# Side-chain edits in a minibinder for a Gossypium GDSL esterase/lipase

Target, a GDSL esterase/lipase sequence from Gossypium: MSIYPLGCSPMLNAMRKDGCIEVMNQAAILFNDGLKSIIDAAKFDMPTSSLVLVNSYNIVTDIIQNPSYKGFKDANNPCCEVVPLTQLAGNGVSCKKGGRICTDRSAHVFFDGLHPTEKVNVEIATKAFSSDLKTEVYPINVNQLAQL

Starting binder, 85 residues: NPLLDKIQKAFDQLEKEIDADDDVTEFEKKLFRRVKKVFLKTNRKVVEISKTSKSAAEFVEAFQPVMAEMESELTRVIQEEVAKQ

Predicted complex (target, then binder):
């Protein structure tokens, strides 16, 4: 599984007025391109053993750009109350112990300052299993791989 | 390794472009440099396991802890740089 657009995470998003930290998304794209190249070049002794690459970057980017289409209401803010950056050991990522949790986790793209919600992870897994788009899973989906 | 050299050159070129871009903040430039090191380290580890794994199943098994370590390192790097602001 590749890396999602981490420049759009709530912690990094909050560092800009008007959107994602694009240099982090550019770094994620280069990492994912490298990962694909390494996997494409890999050769195994068991040629019926195949790999598929799940493009979490493209799947999550589509969700962030069209959140209501998948039933999300908030693509920008964490579901949990995160520890403030101004406290010792505060980091803007981790959920505050005893803090508030949003009323509907499945309506948020991000759970804390960096991590996607379970609803997003289920969507990634659904796309990995059955998507016909090579931009979401490559070169075939997991269901197709299981039928070889 | 030619793949790692190509990946390194791509990151180095992007760093050059980022460093020259006046619209990119010093925070973002520093964050990119640190994240680049984590990503390149991870790409090197993935190449290593691709060469030592005998099957796709062995590769996937070794791949998961490498990616978990990367996530942990990325989280720490991002937290540290944001805390400096």
């Amino acid at each position: 599984m590749s890396i999602y657009p981490l420049g759009c995470s709530p912690m990094l998003n909050a560092m800009r007025k008007d959107g994602c930290i694009e240099v982090m998304n550019q770094a994620a794209i280069l990492f994912n391109d490298g990962l694909k190249s390494i996997i494409d070049a890999a050769k195994f002794d068991m040629p019926t053993s195949s790999l598929v690459l799940v493009n979490s970057y493209n799947i999550v980017t589509d969700i962030i750009q069209n959140p209501s289409y998948k039933g999300f209401k908030d693509a920008n803010n964490p579901c949990c109350e995160v520890v403030p950056l101004t406290q010792l050991a505060g980091n803007g990522v981790s959920c505050k112990k005893g803090g508030r949790i949003c009323t509907d986790r499945s309506a948020h793209v991000f759970f804390d300052g960096l991590h996607p919600t379970e609803k997003v992870n289920v969507e990634i897994a659904t796309k990995a299993f059955s998507s016909d788009l090579k931009t979401e899973v490559y070169p075939i989906n997991v269901n197709q791989l299981a039928q070889l | 390794n030619p793949l790692l050299d190509k990946i390194q050159k791509a990151f180095d070129q992007l760093e050059k472009e980022i460093d020259a871009d006046d619209d990119v903040t010093e925070f973002e430039k520093k964050l990119f440099r640190r994240v680049k090191k984590v990503f390149l380290k991870t790409n090197r580890k993935v190449v290593e396991i691709s060469k030592t794994s005998k099957s796709a199943a062995e590769f996937v098994e070794a791949f998961q802890p490498v990616m978990a370590e990367m996530e942990s390192e990325l989280t720490r790097v991002i937290q540290e740089e944001v805390a400096k602001q």

The site centered on a largely hydrophobic target helix running from Val23 to Ala41, flanked by Met11, Met15, Arg16 and several loops. The binder met it with three helices. All structures and binding effects described here came from computation, and none was measured. Each trial was made on, and compared with, the best design so far, called the template.

## Helix 3 and the target's flanking loops

Trial 1 introduced Ala56Leu/Phe63Met into helix 3, where Ala56 lay against target Phe44, Ser50 and Leu51, and Phe63 against target Leu35. With these edits in place, the target was predicted to be engaged less well than by the template. Leu56 lost target Ser50, and Met63 only grazed target Leu35. Leucine may have been too bulky for a close approach to the loop, although its effect was not isolated.

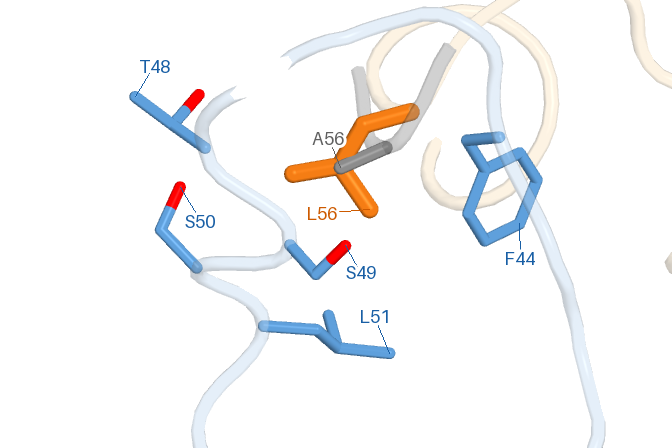
Ala56Leu near target Phe44, Ser50 and Leu51, with the old side chain in gray, the new one in orange and target residues in blue. Throughout, dashed lines are the polar contacts of just the one model drawn; a bond that most other predictions lack is treated as absent in the text.

In trial 2, Thr75Val/Val82Ile altered two residues farther along helix 3. Thr75 had touched target Leu114, and Val82 target Met11 and Leu85. The predicted grip tightened, and this design became the template. Val75 now met target Val93, while Ile82 met target Met15 and Leu85. Replacing a hydroxyl with a methyl and lengthening a branched side chain plausibly suited this nonpolar patch, but neither edit could be credited alone.

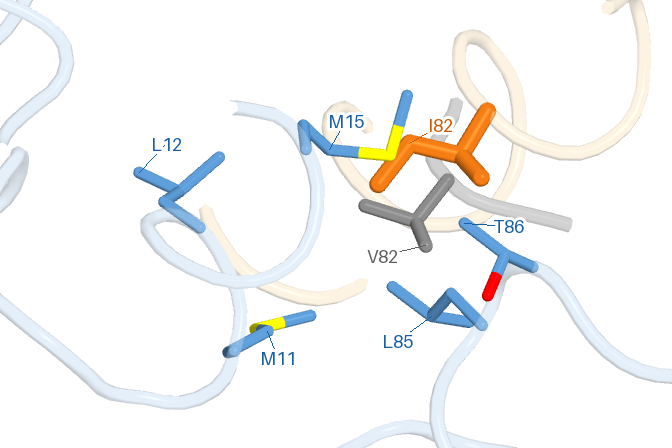
Val82Ile beside target Met11, Met15 and Leu85.

## Around target Arg16, the central helix and Phe44

Trial 3 tested Glu28Arg/Val75Ser. Glu28, on helix 2, formed a salt bridge with target Arg16 and touched target Ile21 and Val23; Val75 rested on target Val93. The modeled complex suggested much looser binding. Arg28 kept the nonpolar contacts but exchanged the salt bridge for a hydrogen bond to the backbone of target Met15, and Ser75 scarcely reached target Val93. Placing like charges together and shrinking a hydrophobic contact could both have contributed.

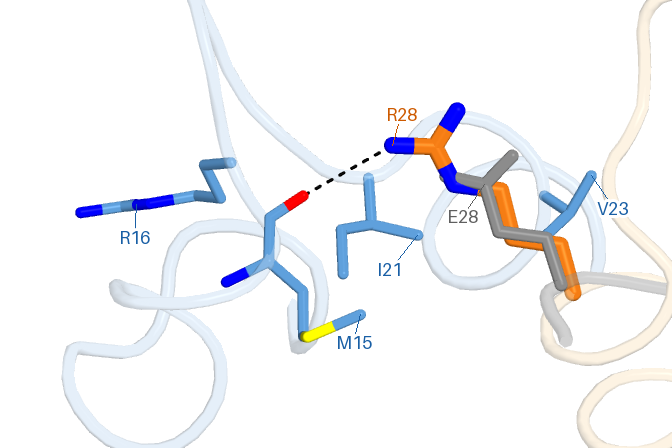
Glu28Arg among target Met15, Arg16, Ile21 and Val23.

Trial 4 made Leu14Phe/Phe32Leu. Leu14, on helix 1, contacted target Gln26 and Leu30, and Phe32, on helix 2, contacted target Met24 and Ala27. Grafting the pair onto the template greatly loosened its predicted grip. The binder could not be placed reliably, leaving no contacts to interpret. One possibility was that the two positions required particular shapes, since both remained hydrophobic.

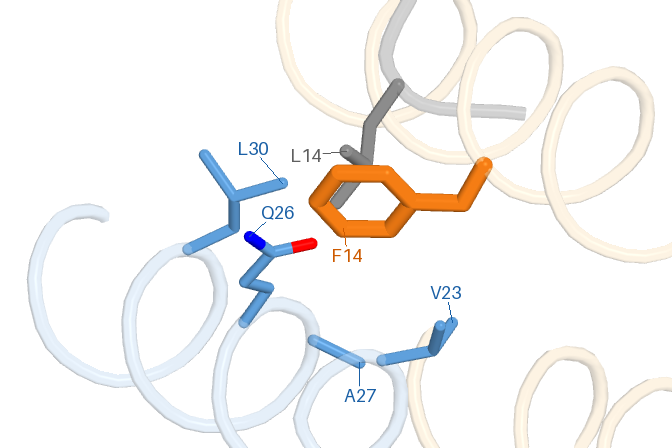
Leu14Phe with target Val23, Gln26, Ala27 and Leu30.

Trial 5 combined Ser53Phe/Ala56Leu. Ser53, in a binder loop, touched target Phe44. Ala56 touched target Phe44, Ser49, Ser50 and Leu51, with a backbone hydrogen bond to Ser49. With the larger residues in place, predicted engagement was poorer than the template's. Phe53 merely brushed target Phe44, Leu56 lost target Ser49, and binder Phe59 lost target Leu51. Both designs containing Leu56 had now fallen behind, consistent with limited room there.

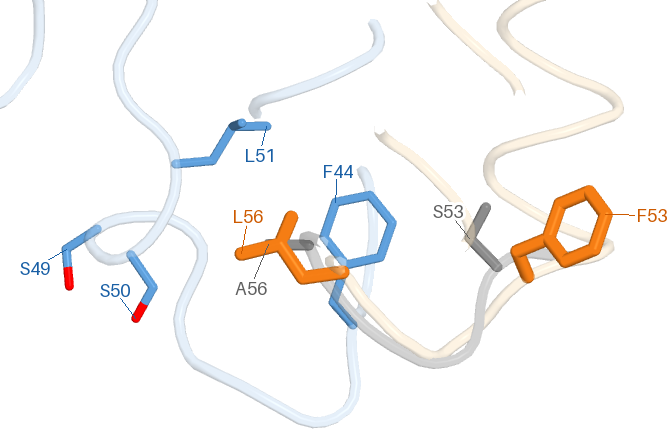
Ser53Phe/Ala56Leu beside target Phe44, Ser49, Ser50 and Leu51.

## Along target residues 34 to 38 and Met24

In trial 6, the binder was altered by Ile7Thr/Phe63Tyr. Ile7, on helix 1, had lain against target Gly34 and Ile38, and Phe63 against target Leu35. The modeled grip tightened, and the pair was carried forward in a new template. Thr7 only skimmed target Leu30 and Gly34, Tyr63 hydrogen-bonded to the backbone of target Met1, and binder Phe59 gained target Ile38. The gain could not be assigned to the new bond, because the packing had also shifted.

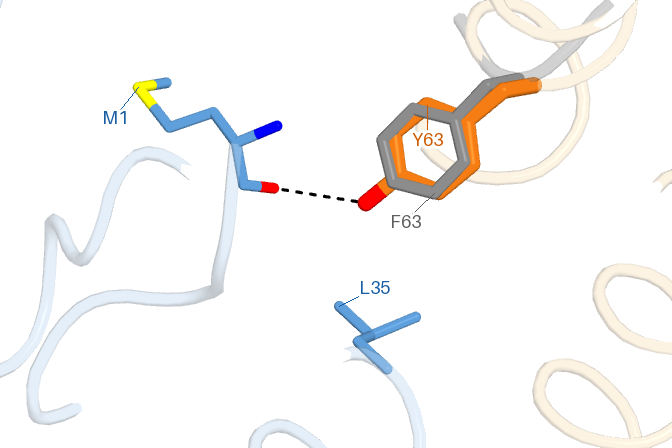
Phe63Tyr with target Met1 and Leu35.

Trial 7 introduced Leu3Glu/Lys41Glu. Leu3, early in helix 1, touched target Ser37 and Ile38, whereas Lys41, on helix 2, had no lasting target contact. The model suggested unchanged binding, and the template was retained. Glu3 kept both neighbors and added target Ala41, while Glu41 remained unengaged. At this edge, the methylenes of glutamate could probably stand in for leucine.

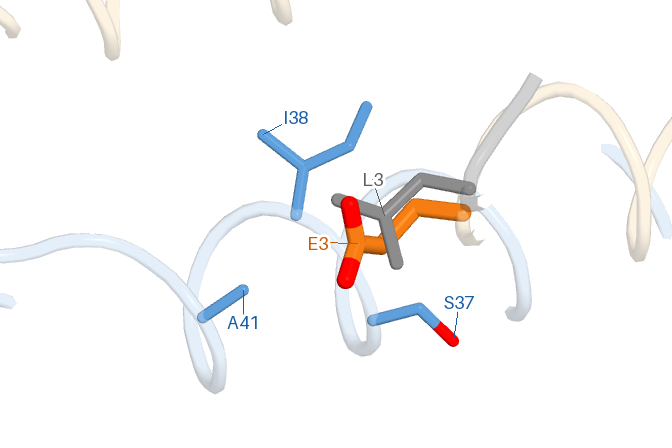
Leu3Glu beside target Ser37, Ile38 and Ala41.

Trial 8 made Val35Thr/Gln85Leu. Val35, on helix 2, contacted target Met24, and the terminal Gln85 contacted target Met15. Adding these edits left the predicted grip essentially unchanged, and they were not kept. Thr35 still met target Met24, probably because threonine closely matches valine in shape. Binder Leu85 made only a glancing contact with target Met15.

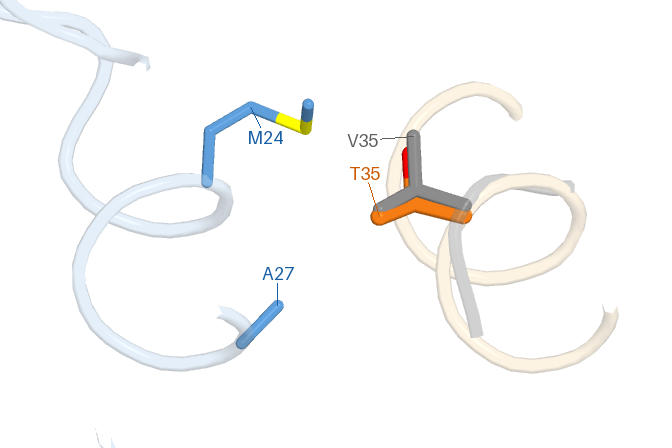
Val35Thr near target Met24 and Ala27.

## Near target His115, Ile38 and Leu51

Trial 9 tested Phe27Glu/Glu71Gln. Phe27, on helix 2, rested on target Met15. Glu71, on helix 3, touched target Leu114 and hydrogen-bonded to target His115. With both replaced, the target was predicted to be engaged about as well as by the template, which stayed in place. Glu27 made no persistent contact, and Gln71 kept only target Leu114. Neither lost interaction appeared essential.

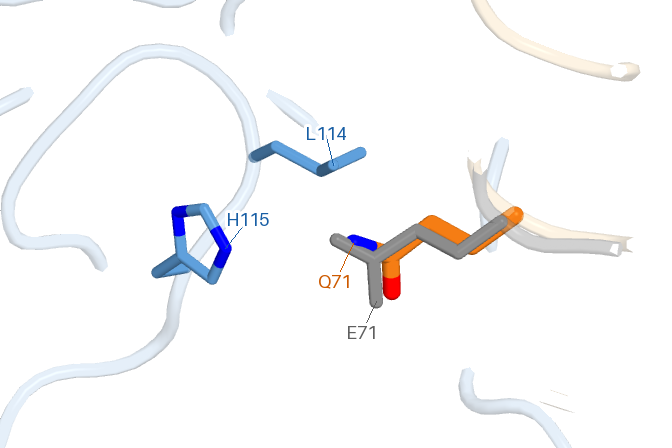
Glu71Gln beside target Leu114 and His115.

Trial 10 altered the binder by Leu3Arg/Val46Thr. Leu3 contacted target Ser37 and Ile38, and Val46, on helix 2, target Leu35 and Ile38. The computed grip stayed much as it was, and the edits were set aside. Arg3 moved to target Ala41 and formed a salt bridge with target Asp45, while Thr46 retained only target Ile38. Either charge was thus accommodated at position 3, suggesting a partly exposed location.

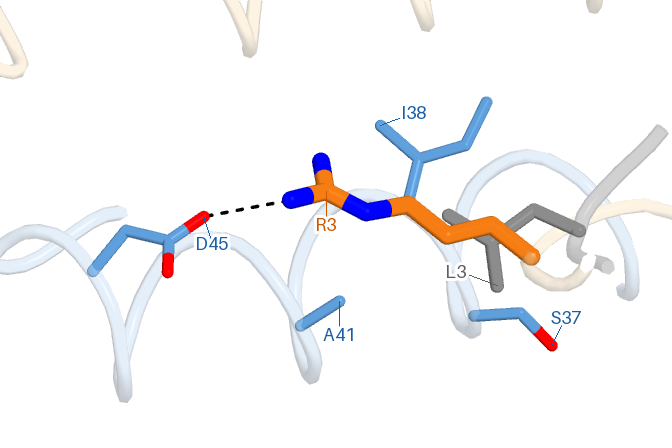
Leu3Arg with target Ser37, Ile38, Ala41 and Asp45.

Trial 11 introduced Val60Leu/Tyr63Phe into helix 3. Val60 hardly reached target Leu51, and Tyr63 bonded to the backbone of target Met1. The modeled complex indicated no real change in binding, so the template stood. Leu60 packed against target Leu51, and Phe63 returned to target Leu35. Either this packing offset the lost hydrogen bond, or the bond had contributed little.

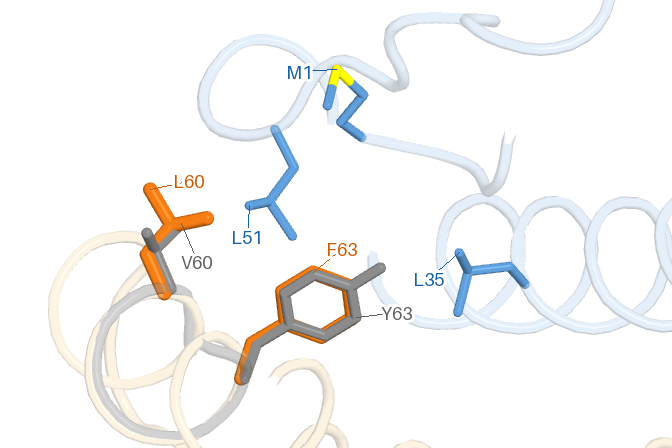
Val60Leu/Tyr63Phe with target Met1, Leu35 and Leu51.

## Around target Met24, Leu30 and Met15

Trial 12 made Leu31His/Leu74Thr. Leu31, on helix 2, lay against target Met24, and Leu74, on helix 3, grazed target Ile3 and Leu6. Grafting on these more polar residues left the predicted grip about the same, and neither was adopted. His31 still touched target Met24, perhaps using its ring in place of leucine's methyls. Thr74 remained marginal, just reaching target Leu6.

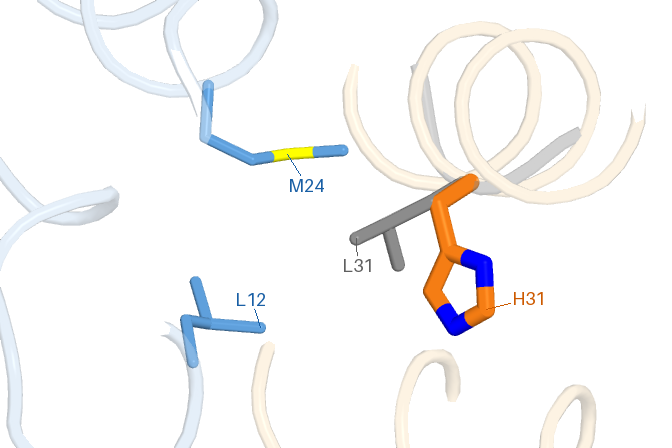
Leu31His near target Leu12 and Met24.

Trial 13 tested Ala10Met/Tyr63Asp. Ala10, on helix 1, touched target Leu30, and Tyr63 held its bond to target Met1. With the pair in place, predicted engagement matched that of the template, which was kept. Met10 also met target Leu30, while Asp63 had no stable partner. Unless methionine compensated, neither the ring nor the hydrogen bond at position 63 mattered much.

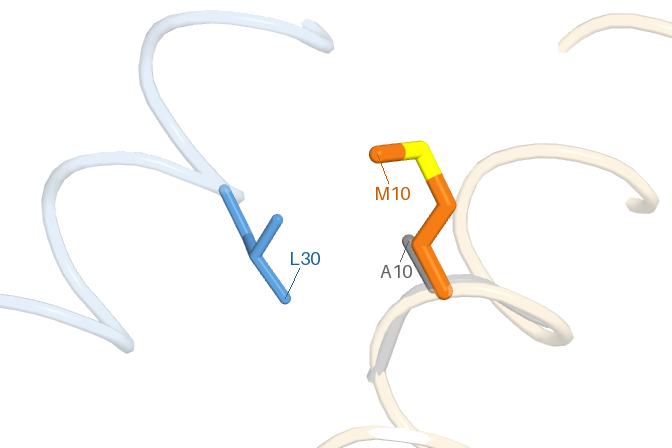
Ala10Met beside target Leu30.

In trial 14, Lys6Met/Gln85His altered residues near both ends of the binder. Lys6 had brushed target Ser37, and Gln85 had rested on target Met15. The expected grip was essentially unaltered, and the template remained. Both replacements reproduced the earlier contacts, as might be expected at the rim of an interface.

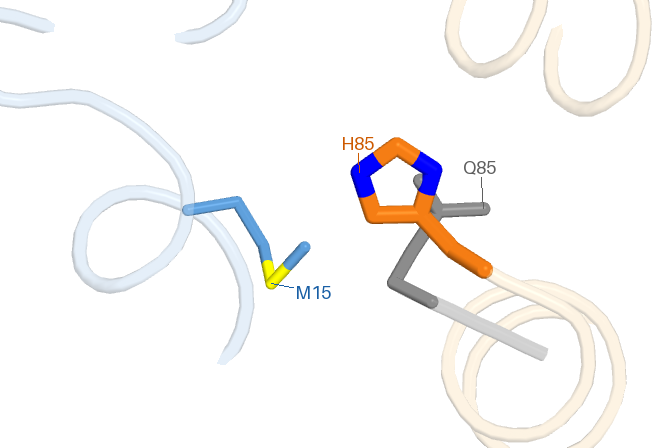
Gln85His beside target Met15.

## Near target Gln26, Arg16 and Val93

Trial 15 combined Leu14Phe/Glu28Val. Leu14 contacted target Gln26 and Leu30, while Glu28 paired with target Arg16 and touched target Ile21. The model suggested far weaker binding than the template's. Phe14 kept both neighbors, but Val28 met only target Met15, and binder Phe32 and Ile78 lost target Met24 and Leu12, respectively. The missing salt bridge was a plausible cause, yet both edited positions had figured in earlier large losses, so crowding by Phe14 could not be excluded.

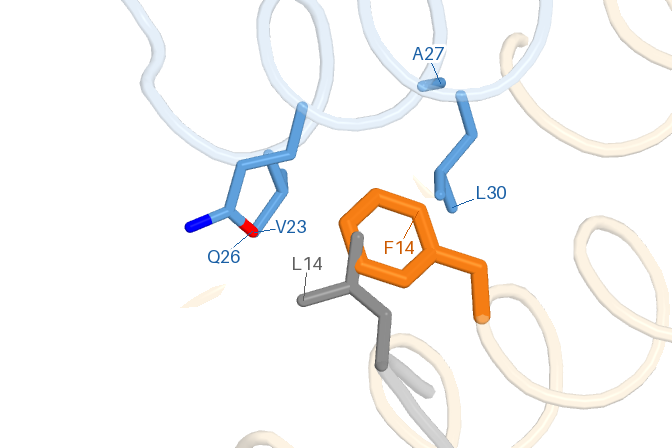
Leu14Phe with target Val23, Gln26, Ala27 and Leu30.

Trial 16 introduced Leu31Ile/Val75Ile, at residues touching target Met24 and Val93, respectively. Grafting these onto the template left its predicted grip roughly unchanged, and they were not carried forward. Ile31 slipped out of regular contact, whereas Ile75 spanned target Val93 and Leu114. The loss and gain may have canceled, or both may have been minor.

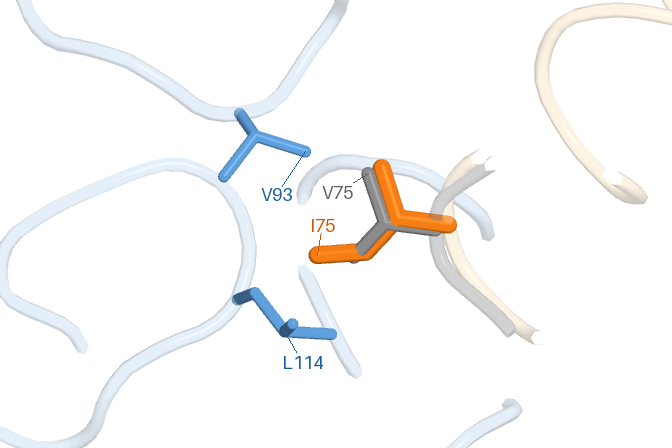
Val75Ile with target Val93 and Leu114.

## The selected design and the target's preferences

The best design came from trial 6 and carried Ile7Thr/Phe63Tyr/Thr75Val/Val82Ile. It had a confidently modeled interface and was predicted to bind better than the starting binder.

Final sequence: NPLLDKTQKAFDQLEKEIDADDDVTEFEKKLFRRVKKVFLKTNRKVVEISKTSKSAAEFVEAYQPVMAEMESELVRVIQEEIAKQ

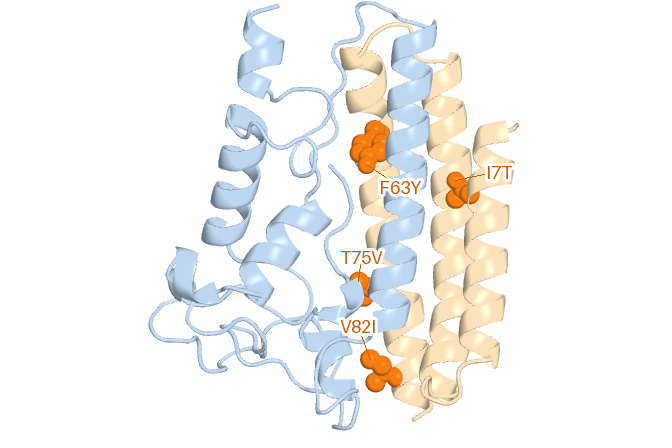
The final complex, with the target in pale blue, the binder in pale orange and side chains differing from the start as orange spheres.

The predictions favored a broad hydrophobic face over the target's central helix. Binder Phe11, Phe39, Thr42, Met67 and Met70 surrounded target Phe31, although none was edited. Beside this core, the better designs kept binder Leu14 and Phe32, an acidic residue at 28 facing target Arg16, and a small residue at 56 near target Leu51. Branched nonpolar side chains were favored at 75 (valine or isoleucine, against target Val93) and 82 (isoleucine, against target Met15 and Leu85).

Binder positions 3, 6, 10, 27, 31, 35, 41, 46, 60, 63, 71, 74 and 85 accepted substitutions with little predicted effect. Thr7 and Tyr63 were favored together, but the tyrosine's hydrogen bond appeared dispensable. Because every edit was paired, individual effects remained inferences. Within that limit, the predictions argued most strongly against replacing Glu28 or placing phenylalanine at 14, with Leu32 and Ser75 also suspect, and more moderately against added bulk at 53 and 56.